# Side-chain swaps in a minibinder against a Bacillaceae recombinase

The target, a resolvase/invertase-type recombinase catalytic domain: MQCVAYMRTASKNHADEQLKMQKEVIKDFISEKDWELTCVYSDISSGIDKNKNLKLMIEDARQGKFDIIVTTEPSRLFRNSGLSYEIRNLCSMSKTHIVTVDNRINTIQNHDDKLLSICSLFYEQEAEIRSQRIKAGIKHSKKHAVNQINR

The starting binder, 94 residues long: KDKREEFKELLEALRAAMENLISSGSKDPESLKKKFIEILAEFRDEFEEIIKDSPDDEELEDEFEDFLTNITFDFALVFLDRLEKESKKKKKKK

The predicted pose of the binder on its target:
Amino acid sequence: MQCVAYMRTASKNHADEQLKMQKEVIKDFISEKDWELTCVYSDISSGIDKNKNLKLMIEDARQGKFDIIVTTEPSRLFRNSGLSYEIRNLCSMSKTHIVTVDNRINTIQNHDDKLLSICSLFYEQEAEIRSQRIKAGIKHSKKHAVNQINR
Amino acid sequence: KDKREEFKELLEALRAAMENLISSGSKDPESLKKKFIEILAEFRDEFEEIIKDSPDDEELEDEFEDFLTNITFDFALVFLDRLEKESKKKKKKK
């Protein structure tokens, strides 16, 4: 099976070091598999619109250029429901797999298609609740309750 | 006091709140989900208060969003496990 690595950092000052660390972690993880690393994609940004190489990787996956996307953790790929939708479609329609080194996602071994869908719905529901609370004027009213529960 | 220290405390509290919810929360998956989403919303509001006077701290925002994303996957795994157990109970009762 052919795989690619994706790395991302918002760190402007330490970007090269951060990306190099992610690449080494991914390479070590892959070295224990029967996978061939064929390409490396990386972005230095925090926003979806700024992640040009993520978009290129998604397009290459749709063209069948590789079988597996490897990242260190889910947060490299998932931030907003829109891009998460495209990535979920890679799993279902293009048979492209997603595996994270931290083992939070492994679409080869289990039913992570449901996992990805559920995470997207939680984010959407959280955003809706926050919008309703802002319209109702309930912003910042629960700060003491949360801290008291843990203390 | 120090914004970075407040942020670290916020993340620790969020992790603890999620763990407490899982261990002592309702066995009903829908109730569990509602409480988790409320926790996310409240902690996001608290984060916005921490950075209120530092609106351009993109790296801190990225760290918070990374943490939220990863903890949401952790919770989603527990949520799916409980949904499956509820489904098996109903089938066994048949």
């Amino acid at each position: 099976m052919q795989c690619v690595a994706y790395m991302r950092t918002a760190s402007k000052n330490h970007a090269d070091e951060q990306l190099k660390m992610q690449k080494e972690v991914i390479k070590d993880f892959i070295s224990e598999k029967d996978w061939e690393l064929t390409c490396v994609y990386s972005d230095i940004s925090s926003g979806i619109d700024k992640n040009k190489n993520l978009k290129l990787m998604i397009e290459d996956a749709r063209q069948g250029k590789f079988d597996i996307i490897v990242t260190t953790e889910p947060s490299r790929l998932f931030r907003n429901s829109g891009l998460s939708y495209e990535i979920r479609n890679l799993c279902s329609m293009s048979k492209t797999h997603i595996v994270t080194v931290d083992n939070r996602i492994n679409t080869i071994q289990n039913h992570d298609d449901k996992l990805l869908s559920i995470c997207s719905l939680f984010y959407e529901q959280e955003a809706e609740i926050r919008s309703q609370r802002i319209k109702a004027g309930i912003k910042h009213s629960k700060k003491h309750a949360v801290n008291q529960i843990n203390r | 006091k120090d914004k970075r220290e407040e942020f670290k405390e916020l993340l620790e509290a969020l992790r603890a709140a999620m763990e407490n919810l899982i261990s002592s929360g309702s066995k009903d998956p829908e109730s569990l989900k509602k409480k988790f989403i409320e926790i996310l919303a409240e902690f996001r509001d608290e984060f916005e208060e921490i950075i209120k006077d530092s609106p351009d701290d993109e790296e801190l925002e990225d760290e918070f969003e990374d943490f939220l994303t990863n903890i949401t996957f952790d919770f989603a795994l527990v949520f799916l496990d409980r949904l499956e157990k509820e489904s098996k109970k109903k089938k066994k009762k048949k």

Binder helix 2 lay along the target helix bearing F122, E126 and R130. Binder helix 3 ran from the target's basic R8, R76 and R79 to a nonpolar patch around P74, F78 and L115. All structures and binding effects here were computed, not observed. Each variant was made from the best design so far, called the template, and compared with it.

## E49H and F75P

These swaps likely made a far looser binder, with no reliable pose. Binder E49 had lacked a steady contact, while F75 rested against target F122. Proline lacks a backbone NH and may have disrupted helix 3, though it was not tested alone.

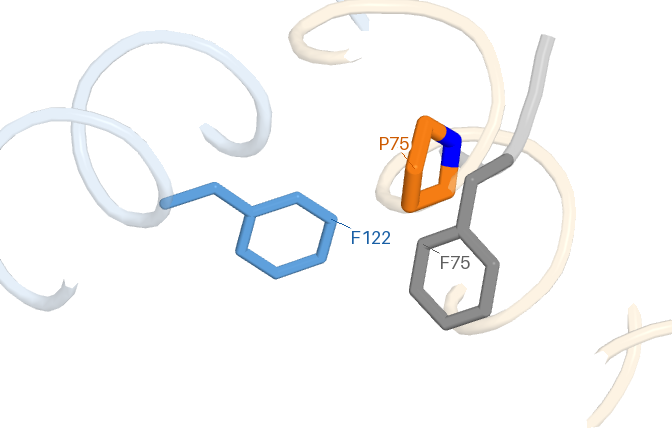
F75P, overlaid on the earlier pose near target F122, with the old side chain gray, the new orange and the target blue. Here and below, any dashes link polar atoms that lie close in one sampled model; a bond that most other predictions lack is treated as absent in the text.

## D74F

No effect on affinity was expected. On helix 3, a salt bridge to target R104 gave way to phenylalanine packing against that arginine, perhaps an even trade.

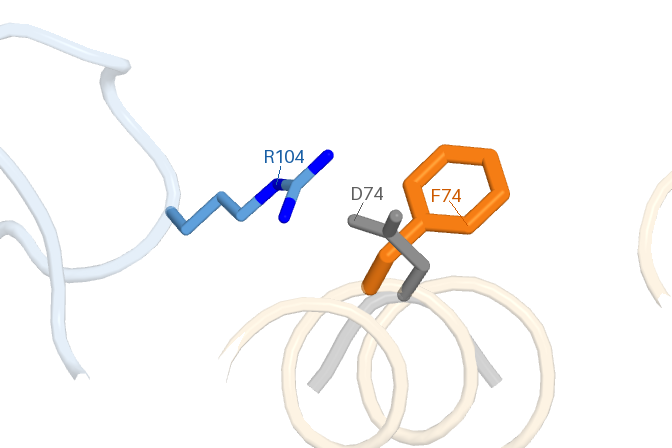
D74F beside target R104.

## A41V and E42A

With these helix 2 swaps, predicted binding stayed about the same. Valine extended alanine's contact with target R130 to E126, I129 and R133, while position 42 stopped grazing R133.

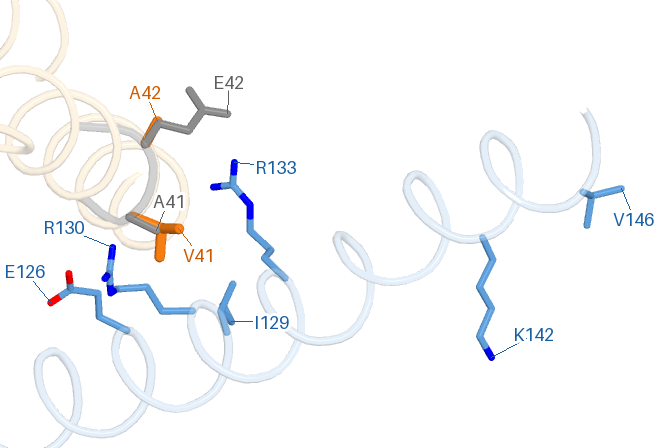
A41V and E42A with target E126, I129, R130 and R133.

## L40A and E46W

This pair likely left binding neither tighter nor looser. On helix 2, alanine still reached target E126. Tryptophan covered target K142, A145 and V146, where glutamate had only brushed K142, without net benefit.

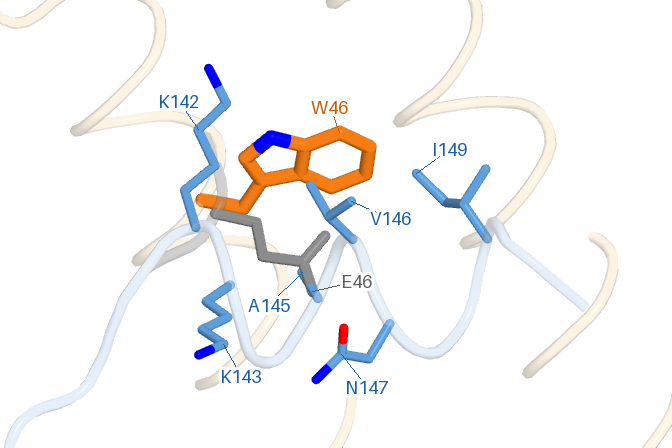
E46W with target K142, A145 and V146.

## E84Q

Affinity was expected to be unchanged. Neither side chain held a steady target contact from this spot late in helix 3.

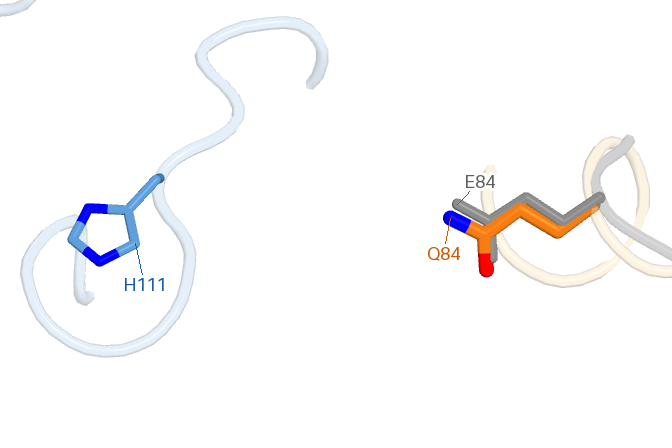
E84Q near target H111.

## E42S, E59I and D62Y

Together these gave weaker predicted binding. Binder D62, on helix 3, had formed salt bridges with target R8 and R79. Tyrosine offered packing and hydrogen bonds but no charge, plausibly a poor exchange among arginines. Isoleucine also loosened contact with target S11, and serine only skimmed R133 and H140, so the blame could not be assigned.

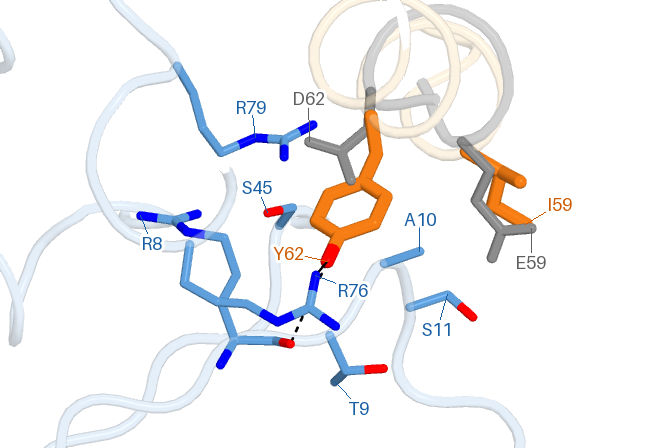
D62Y and E59I with target R8, S11, R76 and R79.

## A41L and D66E

These swaps likely left binding where it was. Leucine spread from target R130 onto E126 and I129. On helix 3, the longer acid kept salt bridges to target R8 and R76 but lost the one to R79.

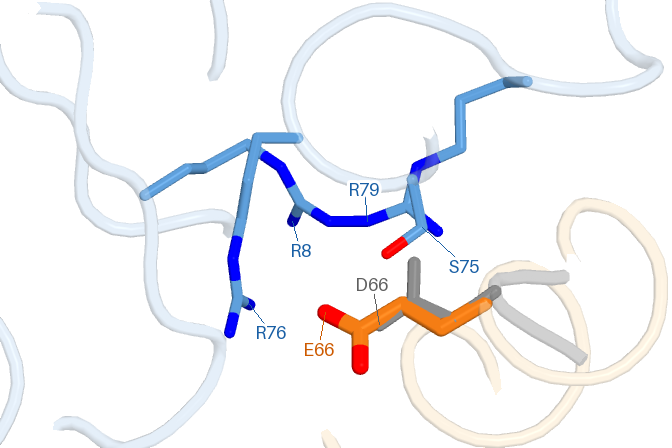
D66E with target R8, S75, R76 and R79.

## N70L and T72R

The predicted effect on affinity was beneficial, and this variant became the template. Leucine replaced asparagine's hydrogen bonds with packing against target E73, P74 and R104. Binder T72 had touched target C119 and F122. Arginine kept F122, hydrogen-bonded to Y123 and took over the E126 salt bridge from binder R44. Its long, charge-tipped chain seemed suited to aromatics bordering an acid, but either helix 3 swap could have supplied the gain.

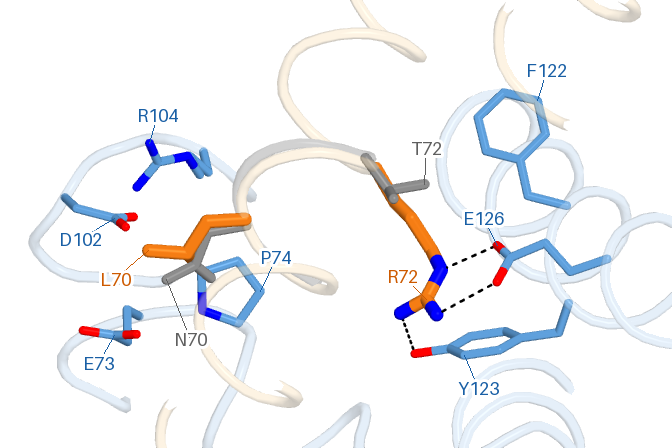
N70L and T72R with target E73, P74, R104, F122, Y123 and E126.

## K33H, F75Y and F79D

With these in place, modelled binding roughly matched the template's, although the pose shifted. Histidine, on helix 2, hydrogen-bonded to target E128, where lysine had lain against F122 and Q125. Positions 75 and 79 lost their hold on target F122 and I118. New helix 2 contacts with target I129, Q132 and R133 may have compensated.

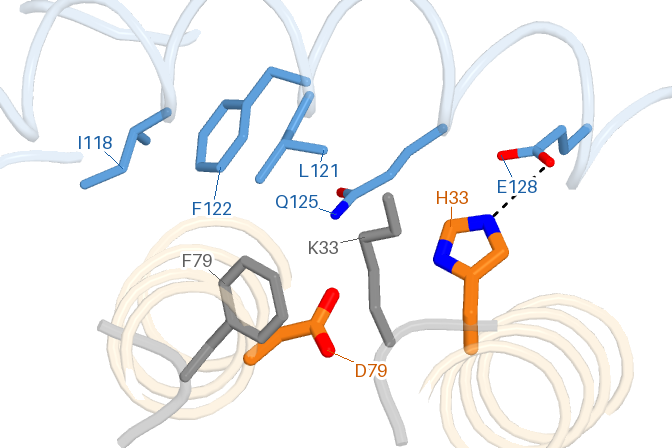
K33H and F79D with target I118, F122, Q125 and E128.

## T69I

This swap likely made binding neither tighter nor looser. Isoleucine, on helix 3, stayed against target P74 and S75 and added R79, perhaps offsetting threonine's lost hydrogen bond to the F78 backbone.

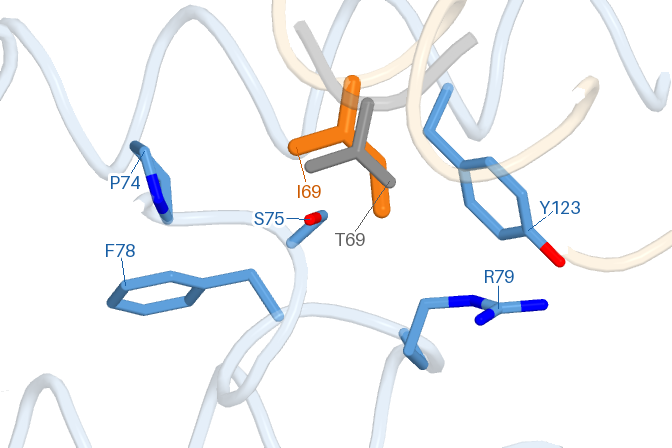
T69I with target P74, S75, F78 and R79.

## E46Q and D74Q

The expected effect on affinity was detrimental. Position 46 went from no steady contact to grazing target V146. Glutamine 74 lost the salt bridge to target R104 and, unlike the earlier phenylalanine, put nothing in its place, a possible cause.

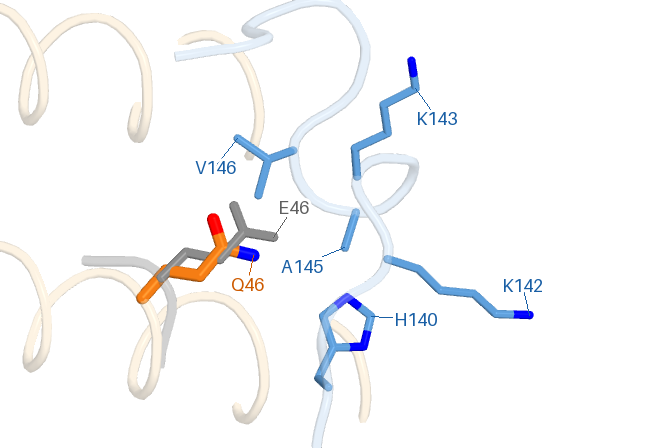
E46Q with target K142 and V146.

## E48D, D62E and T69L

With these swaps, predicted binding was weaker. Both acids kept their salt bridges, position 48 to target R130 and position 62 to R8 and R79. Leucine packed against target F78 instead of hydrogen-bonding to its backbone, and binder F73 lost touch with that ring. The contacts identified no clear culprit.

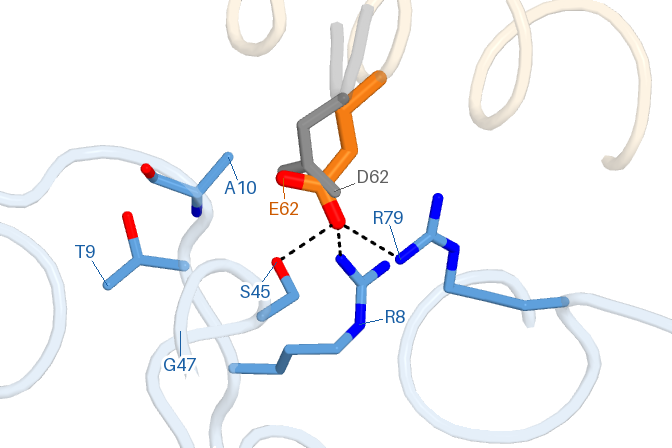
D62E with target R8, A10, S45 and R79.

## E42D

This swap likely made a tighter binder, and it was carried forward. Glutamate had only brushed target R133, whereas aspartate formed a salt bridge with it. The shorter acid may have placed its charge better from helix 2. Binder R44 also regained its bridge to target E126.

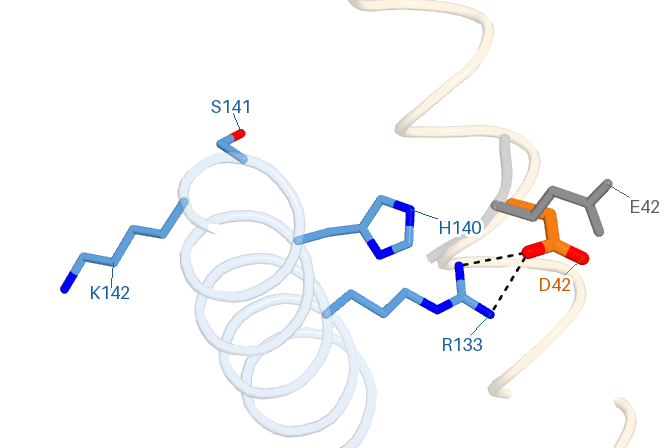
E42D with target R133.

## K33N, D66S and T69I

The predicted effect was beneficial, giving a new template. Asparagine hydrogen-bonded to target Q125, where lysine had touched F122. Serine gave up salt bridges to target R8 and R76 but removed a negative charge near E73. Isoleucine extended threonine's contacts with target P74 and S75 to F78, R79 and N80. The pose shifted, moving helix 2 from target F122 toward Q125, E128 and I129. Since T69I alone had been neutral earlier, any contribution probably depended on the other changes.

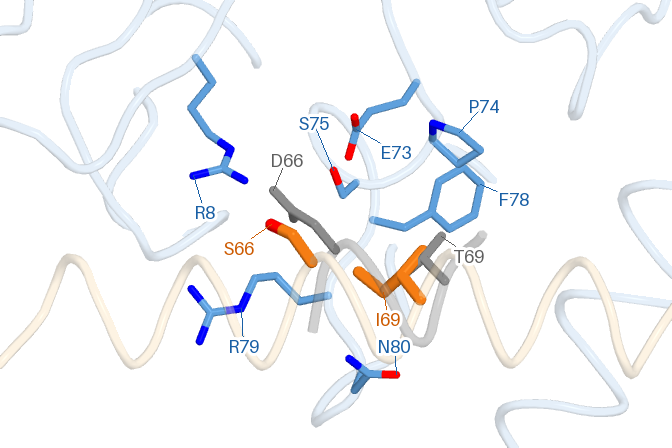
T69I and D66S with target R8, E73, P74, F78, R79 and N80.

## E46M and I69T

With this pair, modelled binding was weaker than the template's. Methionine reached target K142 and A145 from a previously idle position. Threonine regained its hydrogen bond to the target F78 backbone but lost R79 and N80, and helix 2 slid back toward F122. Isoleucine may therefore have supported the shifted pose, though methionine's part was not separated.

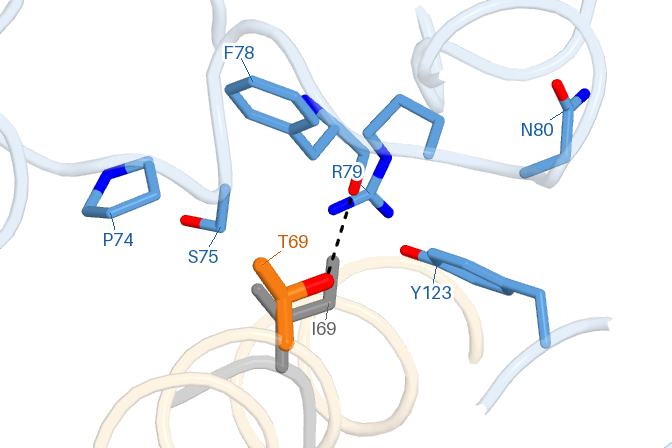
I69T with target P74, F78, R79 and N80.

## F43Y and F79Y

These swaps likely left affinity about the same. Position 43, on helix 2, stayed clear of the target, and either ring at position 79 leaned on target L121. The added hydroxyls apparently mattered little.

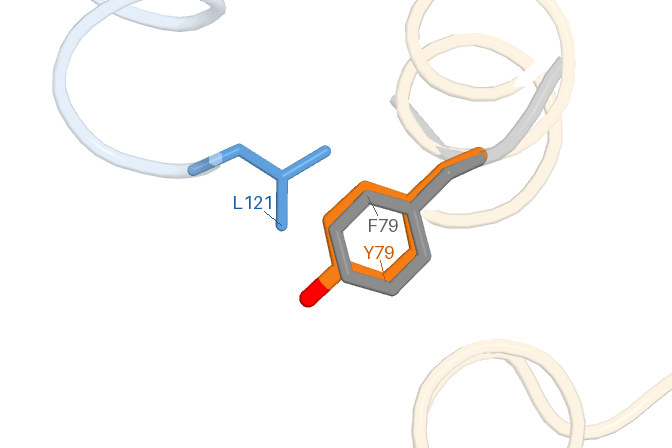
F79Y beside target L121.

## The final design

The best design carried K33N, E42D, D66S, T69I, N70L and T72R. It was predicted to bind far more strongly than the starting binder, with a confidently modelled interface.

Its sequence: KDKREEFKELLEALRAAMENLISSGSKDPESLNKKFIEILADFRDEFEEIIKDSPDDEELEDEFESFLILIRFDFALVFLDRLEKESKKKKKKK

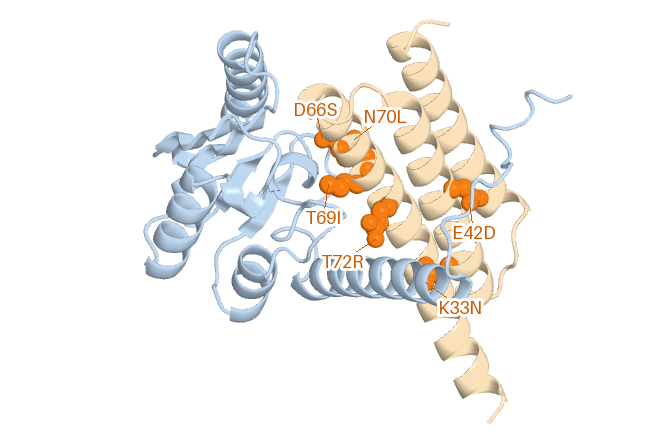
The final complex, with the target pale blue, the binder pale orange and changed side chains as orange spheres.

## What the predictions favor

The predictions favored a nonpolar center on binder helix 3. I69 and L70 covered the surface around target P74, while F73, never swapped, reached target F78, I105, L115, I118 and F122. Binder R72 joined packing on target F122 to a salt bridge with E126. On helix 2, polar N33 met target Q125, and nonpolar I37 and L40 met I129.

Around this center, complementary charges paired binder D62 with target R8, D74 with R104 and R44 with E126. Aspartate was preferred to glutamate at binder position 42, although D45 held the bridge to target R133 in the final pose. Position 66 did not need its acid in that design.

Proline within helix 3, replacing D62, glutamine at 74 and reverting I69 appeared worth avoiding, though each came with other swaps. Variants adding bulk at binder positions 41 or 46 made extra contacts without any predicted gain.